# Designing a minibinder against a response regulator

Our target is a response regulator from Pseudomonadota, or possibly one domain of it: MSLNRIIGGTESILVVEDDRLVREHLVARLEEMGYRVTAAETGPQALNALKQTPDIDLLLTDMVLPGGMKGRVLADTARGVLRDLKVLFTSGYSENAIVHPGRLDPGVELLGKPYRRDQLAAKVRKVLDKV

Our starting minibinder is: DEKKEFKKILAYLQKEFPNLSKAFVKIFARFYLLYKKNSKNERLKKIVKKYEKKLKKLSKGEKNKKEKIKVYEKMQDALVDLIEEFQEVKKEEQ

The two are predicted to dock like this:
């Protein structure tokens, strides 16, 4: 079988996504790539998960979260606690205009929706491999 | 205000495609906003309609979770294919 050609790893990823099908898709694909995946529906749930699972390497979050919290606020708060935490934002094309790519902090990347499985795998690896 | 326009488009498309989850409609709404009212939006609607029909055939709940994930991914792949086609045409026009 050719499954061993899938880019992946063994790092720990926290996925924050309010839509069940989108969240379940992300969890399933990342687990197939070998990652340990923790899932949250909201910013507060994600922060609780970070406290309970301090070995999380990557926060994968939508740019817009329910309850008015922006993914950027979640990421900034999380990195205040876990300084080396890597961040991958998912966003729609129109949401890219809110984020200025040339102003992203080190250890932060952006993945535009829609994306293919290989684009997800590559972007996750890229952000995790940043020094 | 793009956020206001997105919400209007989202509401319109949720009404147009009542058998789709909010997740599918959100992806379509973002691309509908990008391409506005042109022929590219009709091709996007055709893709979304195809996958709405496939999701309608699947029962609700956990029983068909794996199949629903596959359908969502195939829709996402088809949308990426269409976007890449649009971007290639733009390059040739430059």
């Amino acid at each position: 079988m050719s499954l061993n050609r899938i880019i992946g790893g063994t790092e720990s990823i926290l996925v924050v996504e309010d839509d069940r099908l989108v969240r379940e898709h992300l969890v399933a694909r990342l687990e197939e790539m070998g990652y340990r995946v923790t899932a949250a529906e909201t910013g507060p749930q994600a922060l609780n998960a970070l406290k309970q699972t301090p070995d999380i390497d990557l926060l994968l979050t939508d740019m817009v979260l329910p309850g008015g919290m922006k993914g950027r606020v979640l990421a900034d708060t999380a990195r205040g606690v876990l300084r080396d935490l890597k961040v991958l934002f998912t966003s729609g094309y129109s949401e890219n205009a809110i984020v200025h790519p040339g102003r992203l902090d080190p250890g932060v990347e952006l993945l535009g929706k829609p994306y293919r499985r290989d684009q997800l795998a590559a972007k996750v690896r890229k952000v995790l491999d940043k020094v | 205000d793009e956020k206001k326009e997105f919400k209007k488009i989202l509401a319109y498309l949720q009404k147009e495609f009542p058998n789709l989850s909010k997740a599918f409609v959100k992806i379509f709404a973002r691309f509908y906003l990008l391409y506005k009212k042109n022929s590219k939006n009709e091709r996007l609607k055709k893709i979304v309609k195809k996958y709405e029909k496939k999701l309608k055939k699947l029962s609700k709940g956990e029983k068909n979770k794996k199949e629903k994930i596959k359908v969502y991914e195939k829709m996402q792949d088809a949308l990426v294919d269409l976007i890449e086609e649009f971007q290639e045409v733009k390059k040739e026009e430059q």

Every structure and outcome here is a computed prediction, untested by experiment.

## Around the target's Arg29, and outside the interface

We begin with K70D, on the binder's helix 4, where the lysine has no lasting partner on the target. With K70D, the binder is predicted to grip the target far better. Asp70 forms a salt bridge with the target's Arg29, so we have probably turned repulsion into attraction. The binder's Glu73 also pairs with target Arg117, and its Ile27 replaces Leu34 against target Tyr93. This design becomes the parent sequence, the one we build on.

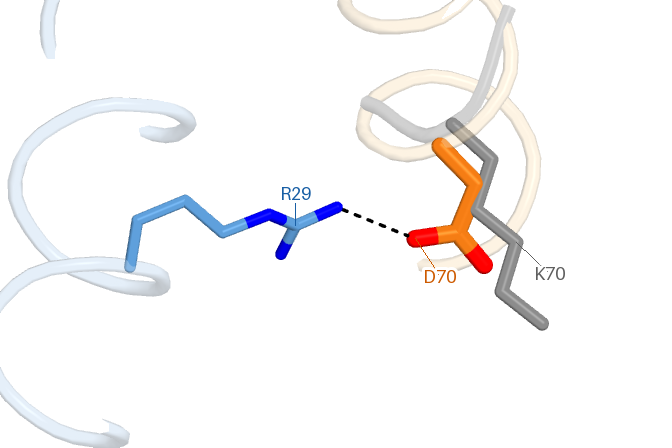
K70D up close, with the old side chain in gray, the new one in orange and the target's Arg29 in blue. Throughout, dashed lines are the polar contacts of just the one model drawn; a bond that most other predictions lack is treated as absent in the text.

Next comes E52L, on helix 3, where the glutamate doesn't engage the target. The prediction is that this is probably a better binder. Leu52 stays off the target too, though the binder's Leu34 now meets target Glu95. Leucine might steady the helix, but the contacts don't establish why it helps. We carry both mutations forward.

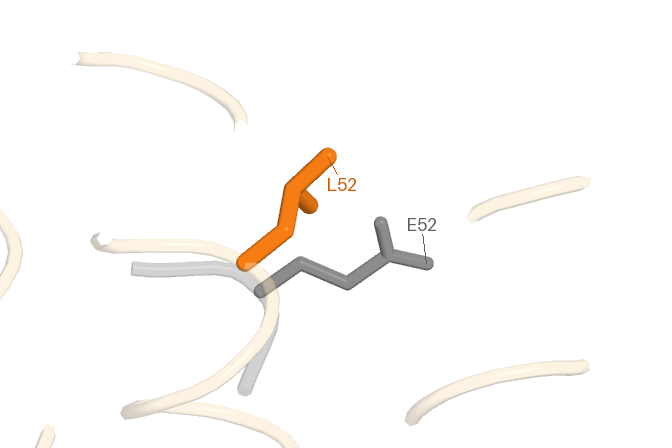
E52L, with no target residue near enough to draw.

## Helix 4, from the target's His25 to Tyr115

Now consider E73Q. The binder's Glu73 lies against the target's His25 and Arg29, hydrogen bonding to the first and forming a salt bridge with the second. Swapped into the parent sequence, the mutation impairs predicted binding. Glutamine keeps the His25 contacts and adds a hydrogen bond to the backbone of target Tyr115, but lets go of Arg29. The charge seems worth more than that new bond, so glutamate stays.

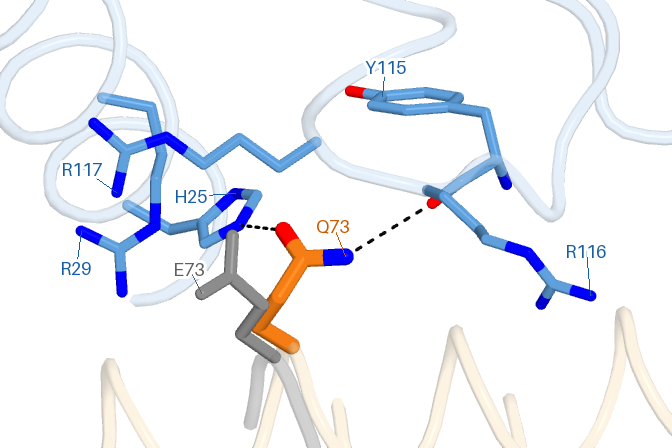
E73Q among the target's His25, Arg29, Tyr115, Arg116 and Arg117.

D77N neutralizes an aspartate that only grazes the target's Tyr115 and Arg116. Under this mutation, the modelled interface becomes neither stronger nor weaker. Asparagine brushes the same residues, plus Arg117. Presumably this charge matters little because it has no salt bridge to lose. We keep the parent sequence.

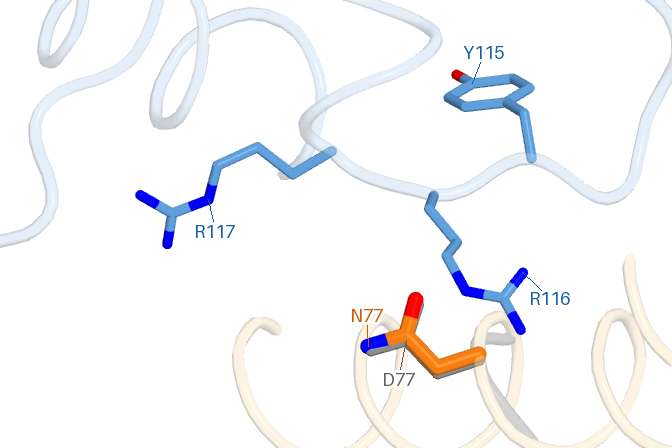
D77N beside the target's Tyr115, Arg116 and Arg117.

The binder's Ile69 rests against the target's Glu24 and His25, and our next design is I69N. With it, the binder is expected to hold the target far less well. Asn69 finds no stable partner, and the binder's Glu73 loses its hydrogen bond to His25. A small polar group likely cannot replace isoleucine's hydrocarbon surface. Isoleucine stays.

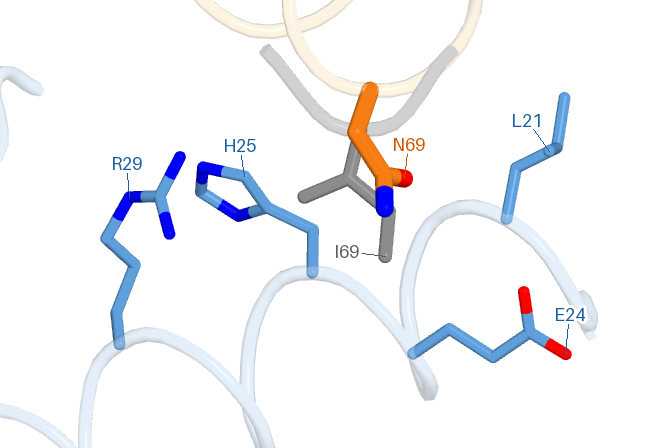
I69N facing the target's Leu21, Glu24, His25 and Arg29.

Q76N shortens a glutamine that nestles against the target's Pro114 and Tyr115 and hydrogen bonds to the Tyr115 backbone. Our computed verdict: probably a worse binder. Asparagine keeps the hydrogen bond but loses the close packing, and the binder's helix 2 gives up contacts too. Reach appears to matter here, and we leave this design behind.

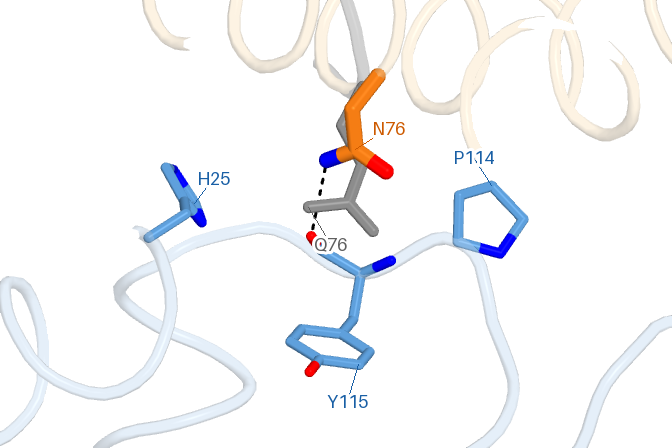
Q76N with the target's His25, Pro114 and Tyr115.

Q76F replaces that same glutamine, and its bond to target Tyr115, with an aromatic ring. Placed in the parent sequence, it severely impairs predicted binding. Phe76 touches only target Pro114, while the binder's Lys65 and Asp70 lose their salt bridges to target Glu24 and Arg29. The rigid ring may push helix 4 out of position. We stay with glutamine.

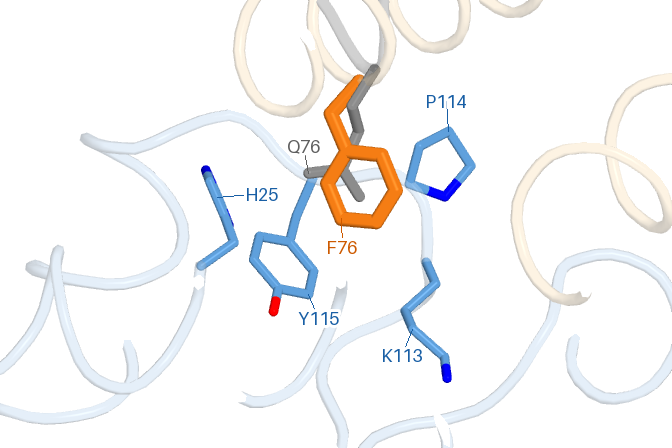
Q76F with the target's His25, Lys113, Pro114 and Tyr115.

## Helices 2 and 4, along the target's loops and Glu24

On helix 2, I27L reshapes a side chain that leans on the target's Lys113. Under I27L, the interface is predicted to be about as strong as before. Leucine keeps Lys113 and adds target Gly92, Tyr93 and Pro114, but the binder's Lys65 loses its salt bridge. Gains and losses may cancel, so touching more residues is no guarantee of progress. The parent sequence stands.

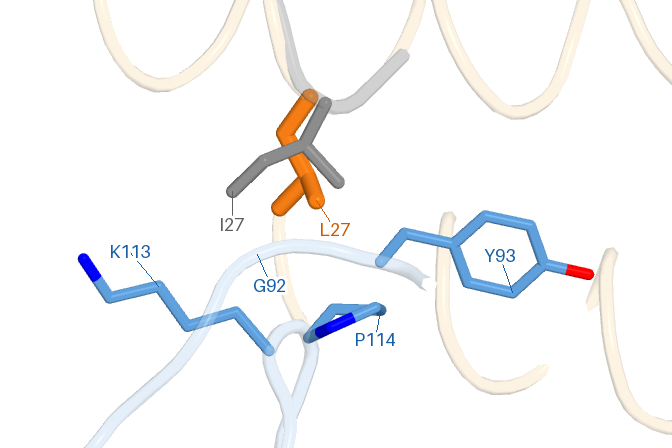
I27L beside the target's Gly92, Tyr93, Lys113 and Pro114.

Back on helix 4, I69P replaces the isoleucine lying across the target's Glu24 and His25. With proline here, the modelled grip is far weaker. Pro69 touches target Ala28 instead, and the binder's Lys65 salt bridge and Glu73 hydrogen bond both disappear. As with asparagine, lost packing is the likely cause, and proline, lacking a backbone NH, may also distort the helix. We set it aside.

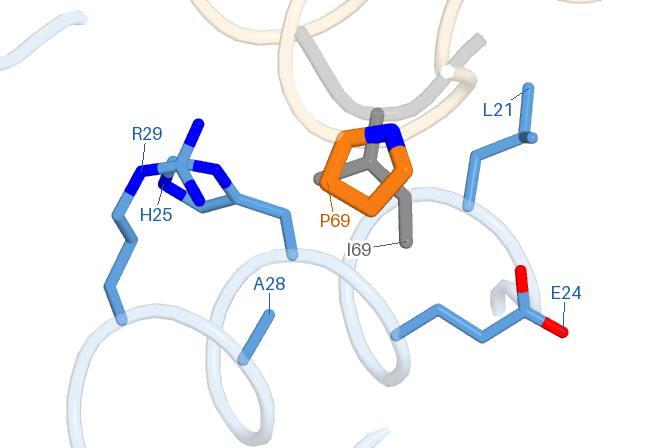
I69P near the target's Leu21, Glu24, His25, Ala28 and Arg29.

What about I69T, at that same contact with Glu24 and His25? Threonine branches as isoleucine does, but is smaller and carries a hydroxyl. By prediction, this is probably a far worse binder. Thr69 only skims the target's Glu24, His25 and Arg29. Taken together, these replacements suggest that the position needs hydrophobic bulk, and we keep isoleucine.

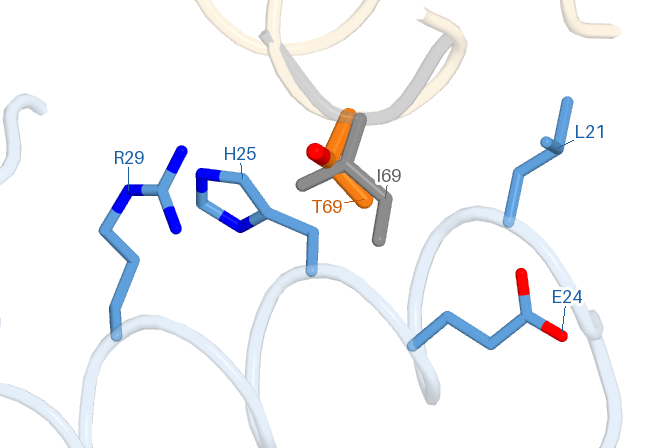
I69T opposite the target's Leu21, Glu24, His25 and Arg29.

R30E reverses the charge of a helix 2 arginine that sits against the target's Tyr93. Introduced into the parent sequence, it weakens computed binding. Yet Glu30 still touches Tyr93 and even hydrogen bonds to its backbone, so the contacts don't explain the result. Repulsion from the target's nearby Glu95 is one possibility. Arginine stays.

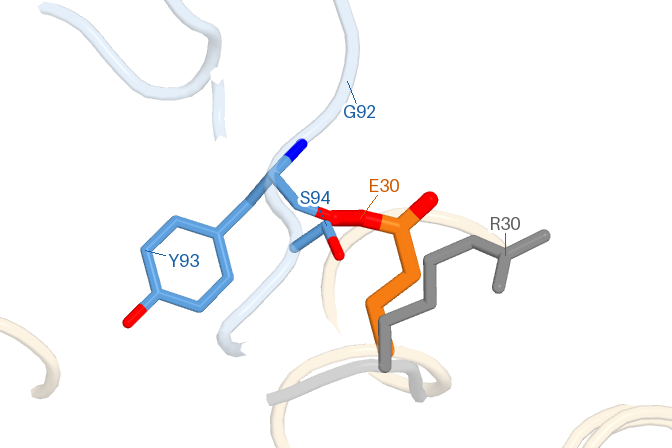
R30E alongside the target's Gly92, Tyr93 and Ser94.

Q76M returns us to the glutamine that touches target Pro114 and bonds to the Tyr115 backbone. Under Q76M, the predicted interface neither gains nor loses strength. Methionine gives up the hydrogen bond but lies along the target's Lys113, Pro114 and Tyr115. Set beside short asparagine and rigid phenylalanine, this suggests that length and flexibility count for more than the bond. With nothing gained, we keep glutamine.

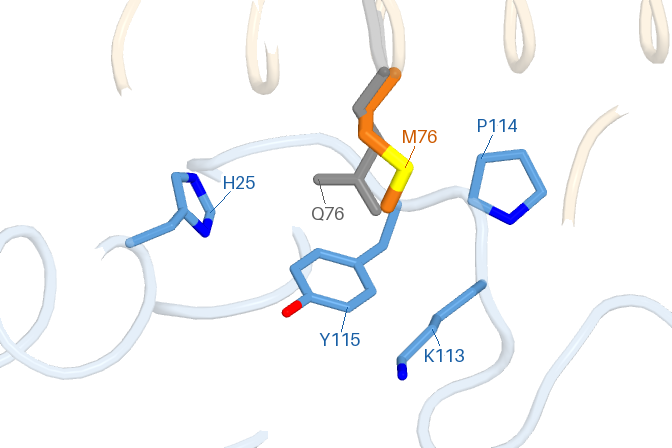
Q76M with the target's His25, Lys113, Pro114 and Tyr115.

## Helix 2 and a loop beyond the interface

F24W enlarges a helix 2 phenylalanine that has no consistent contact with the target. With tryptophan, the binder is predicted to grip less well. Trp24 reaches target Leu21, but the binder's Ile27, Phe31 and Leu34 lose their partners, while its Glu2 and Phe6 pick up target Tyr93. The larger ring seems to shift how the binder sits, and we don't keep it.

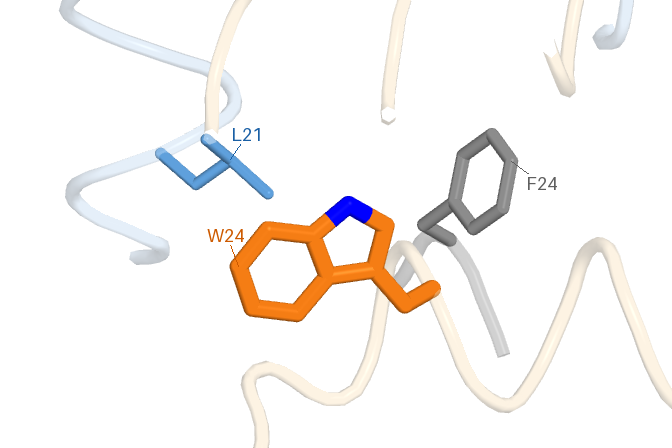
F24W near the target's Leu21, with the old binder overlaid on the new pose.

K40G removes a lysine side chain from a binder loop, at a position that doesn't engage the target. The computed result: probably a poorer binder. Glycine finds no partner either, and the unchanged contacts offer no explanation. Perhaps it makes the loop too flexible. Lysine stays.

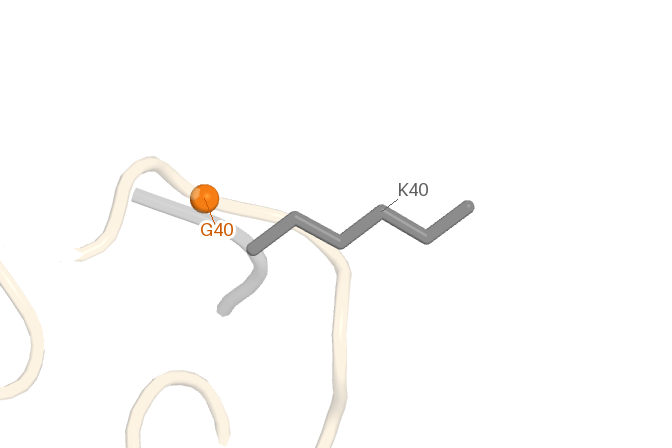
K40G, with the old binder overlaid on the new pose and no target residue close enough to show.

## Helix 4, from the target's Leu21 to Arg116

Y72H puts a smaller ring where the binder's tyrosine covers target Leu21, Val22 and His25. Swapped into the parent sequence, it leaves predicted binding essentially unchanged. His72 loses His25 but holds Leu21 and Val22, which may be the contacts that count. The binder's Phe24 also meets target Lys113 and Pro114, possibly offsetting losses at its Ile27 and Leu34. We retain tyrosine.

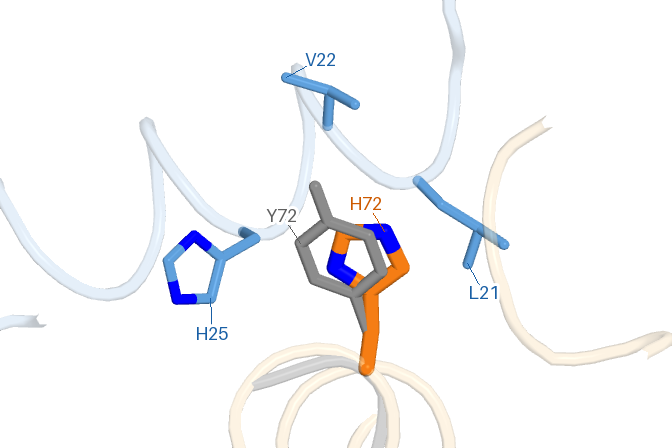
Y72H against the target's Leu21, Val22 and His25.

V80M lengthens a valine tucked against the target's Pro114, Tyr115 and Arg116. Under this mutation, the interface is expected to weaken. Methionine touches the same residues, and the binder's Asp77 gains a salt bridge to Arg116. However, its Ile27 and Leu34 lose contact, and its Glu73 no longer hydrogen bonds to target His25. The extra length may wedge the surfaces apart, and valine stays.

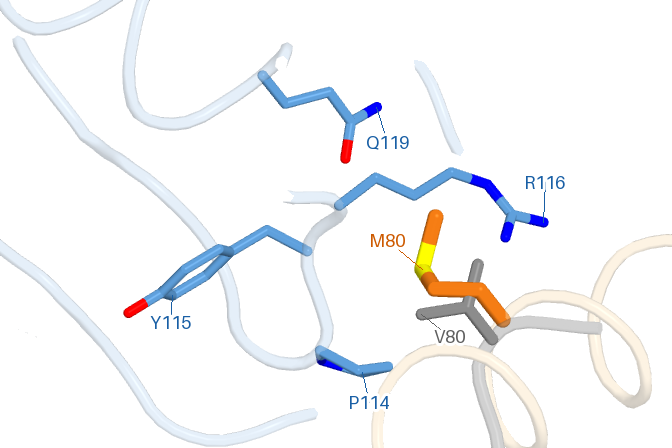
V80M among the target's Pro114, Tyr115, Arg116 and Gln119.

## The whole interface

Our best design overall carries K70D and E52L. It is predicted to bind far better than the starting design, with a confidently modelled interface.

Here is its sequence: DEKKEFKKILAYLQKEFPNLSKAFVKIFARFYLLYKKNSKNERLKKIVKKYLKKLKKLSKGEKNKKEKIDVYEKMQDALVDLIEEFQEVKKEEQ

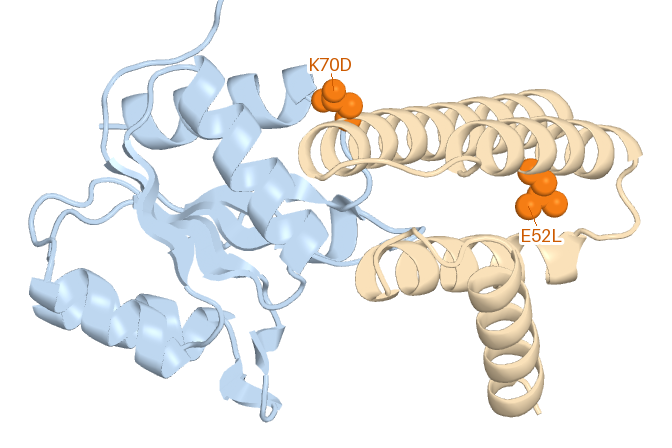
The whole complex, with the target in pale blue, the binder in pale orange and the K70D and E52L side chains as orange spheres.

So what does this target want? The predictions favor a helix 4 that offers acids to the target's arginines: Asp70 and Glu73 for Arg29, and Asp81 and Glu84, which we haven't varied, for Arg116. Among those charges, they favor fitted packing. That means hydrophobic Ile69 against target Glu24 and His25, a ring at position 72 over target Leu21 and Val22, and a long, flexible residue at 76 with compact Val80 against target Pro114 and Tyr115.

Elsewhere on the binder, they accept isoleucine or leucine at 27, and prefer arginine to glutamate at 30 and leucine to glutamate at 52. They advise against small polar residues or proline at 69, a short or aromatic residue at 76, losing the charge at 73, extra bulk at 24 or 80, and glycine at 40.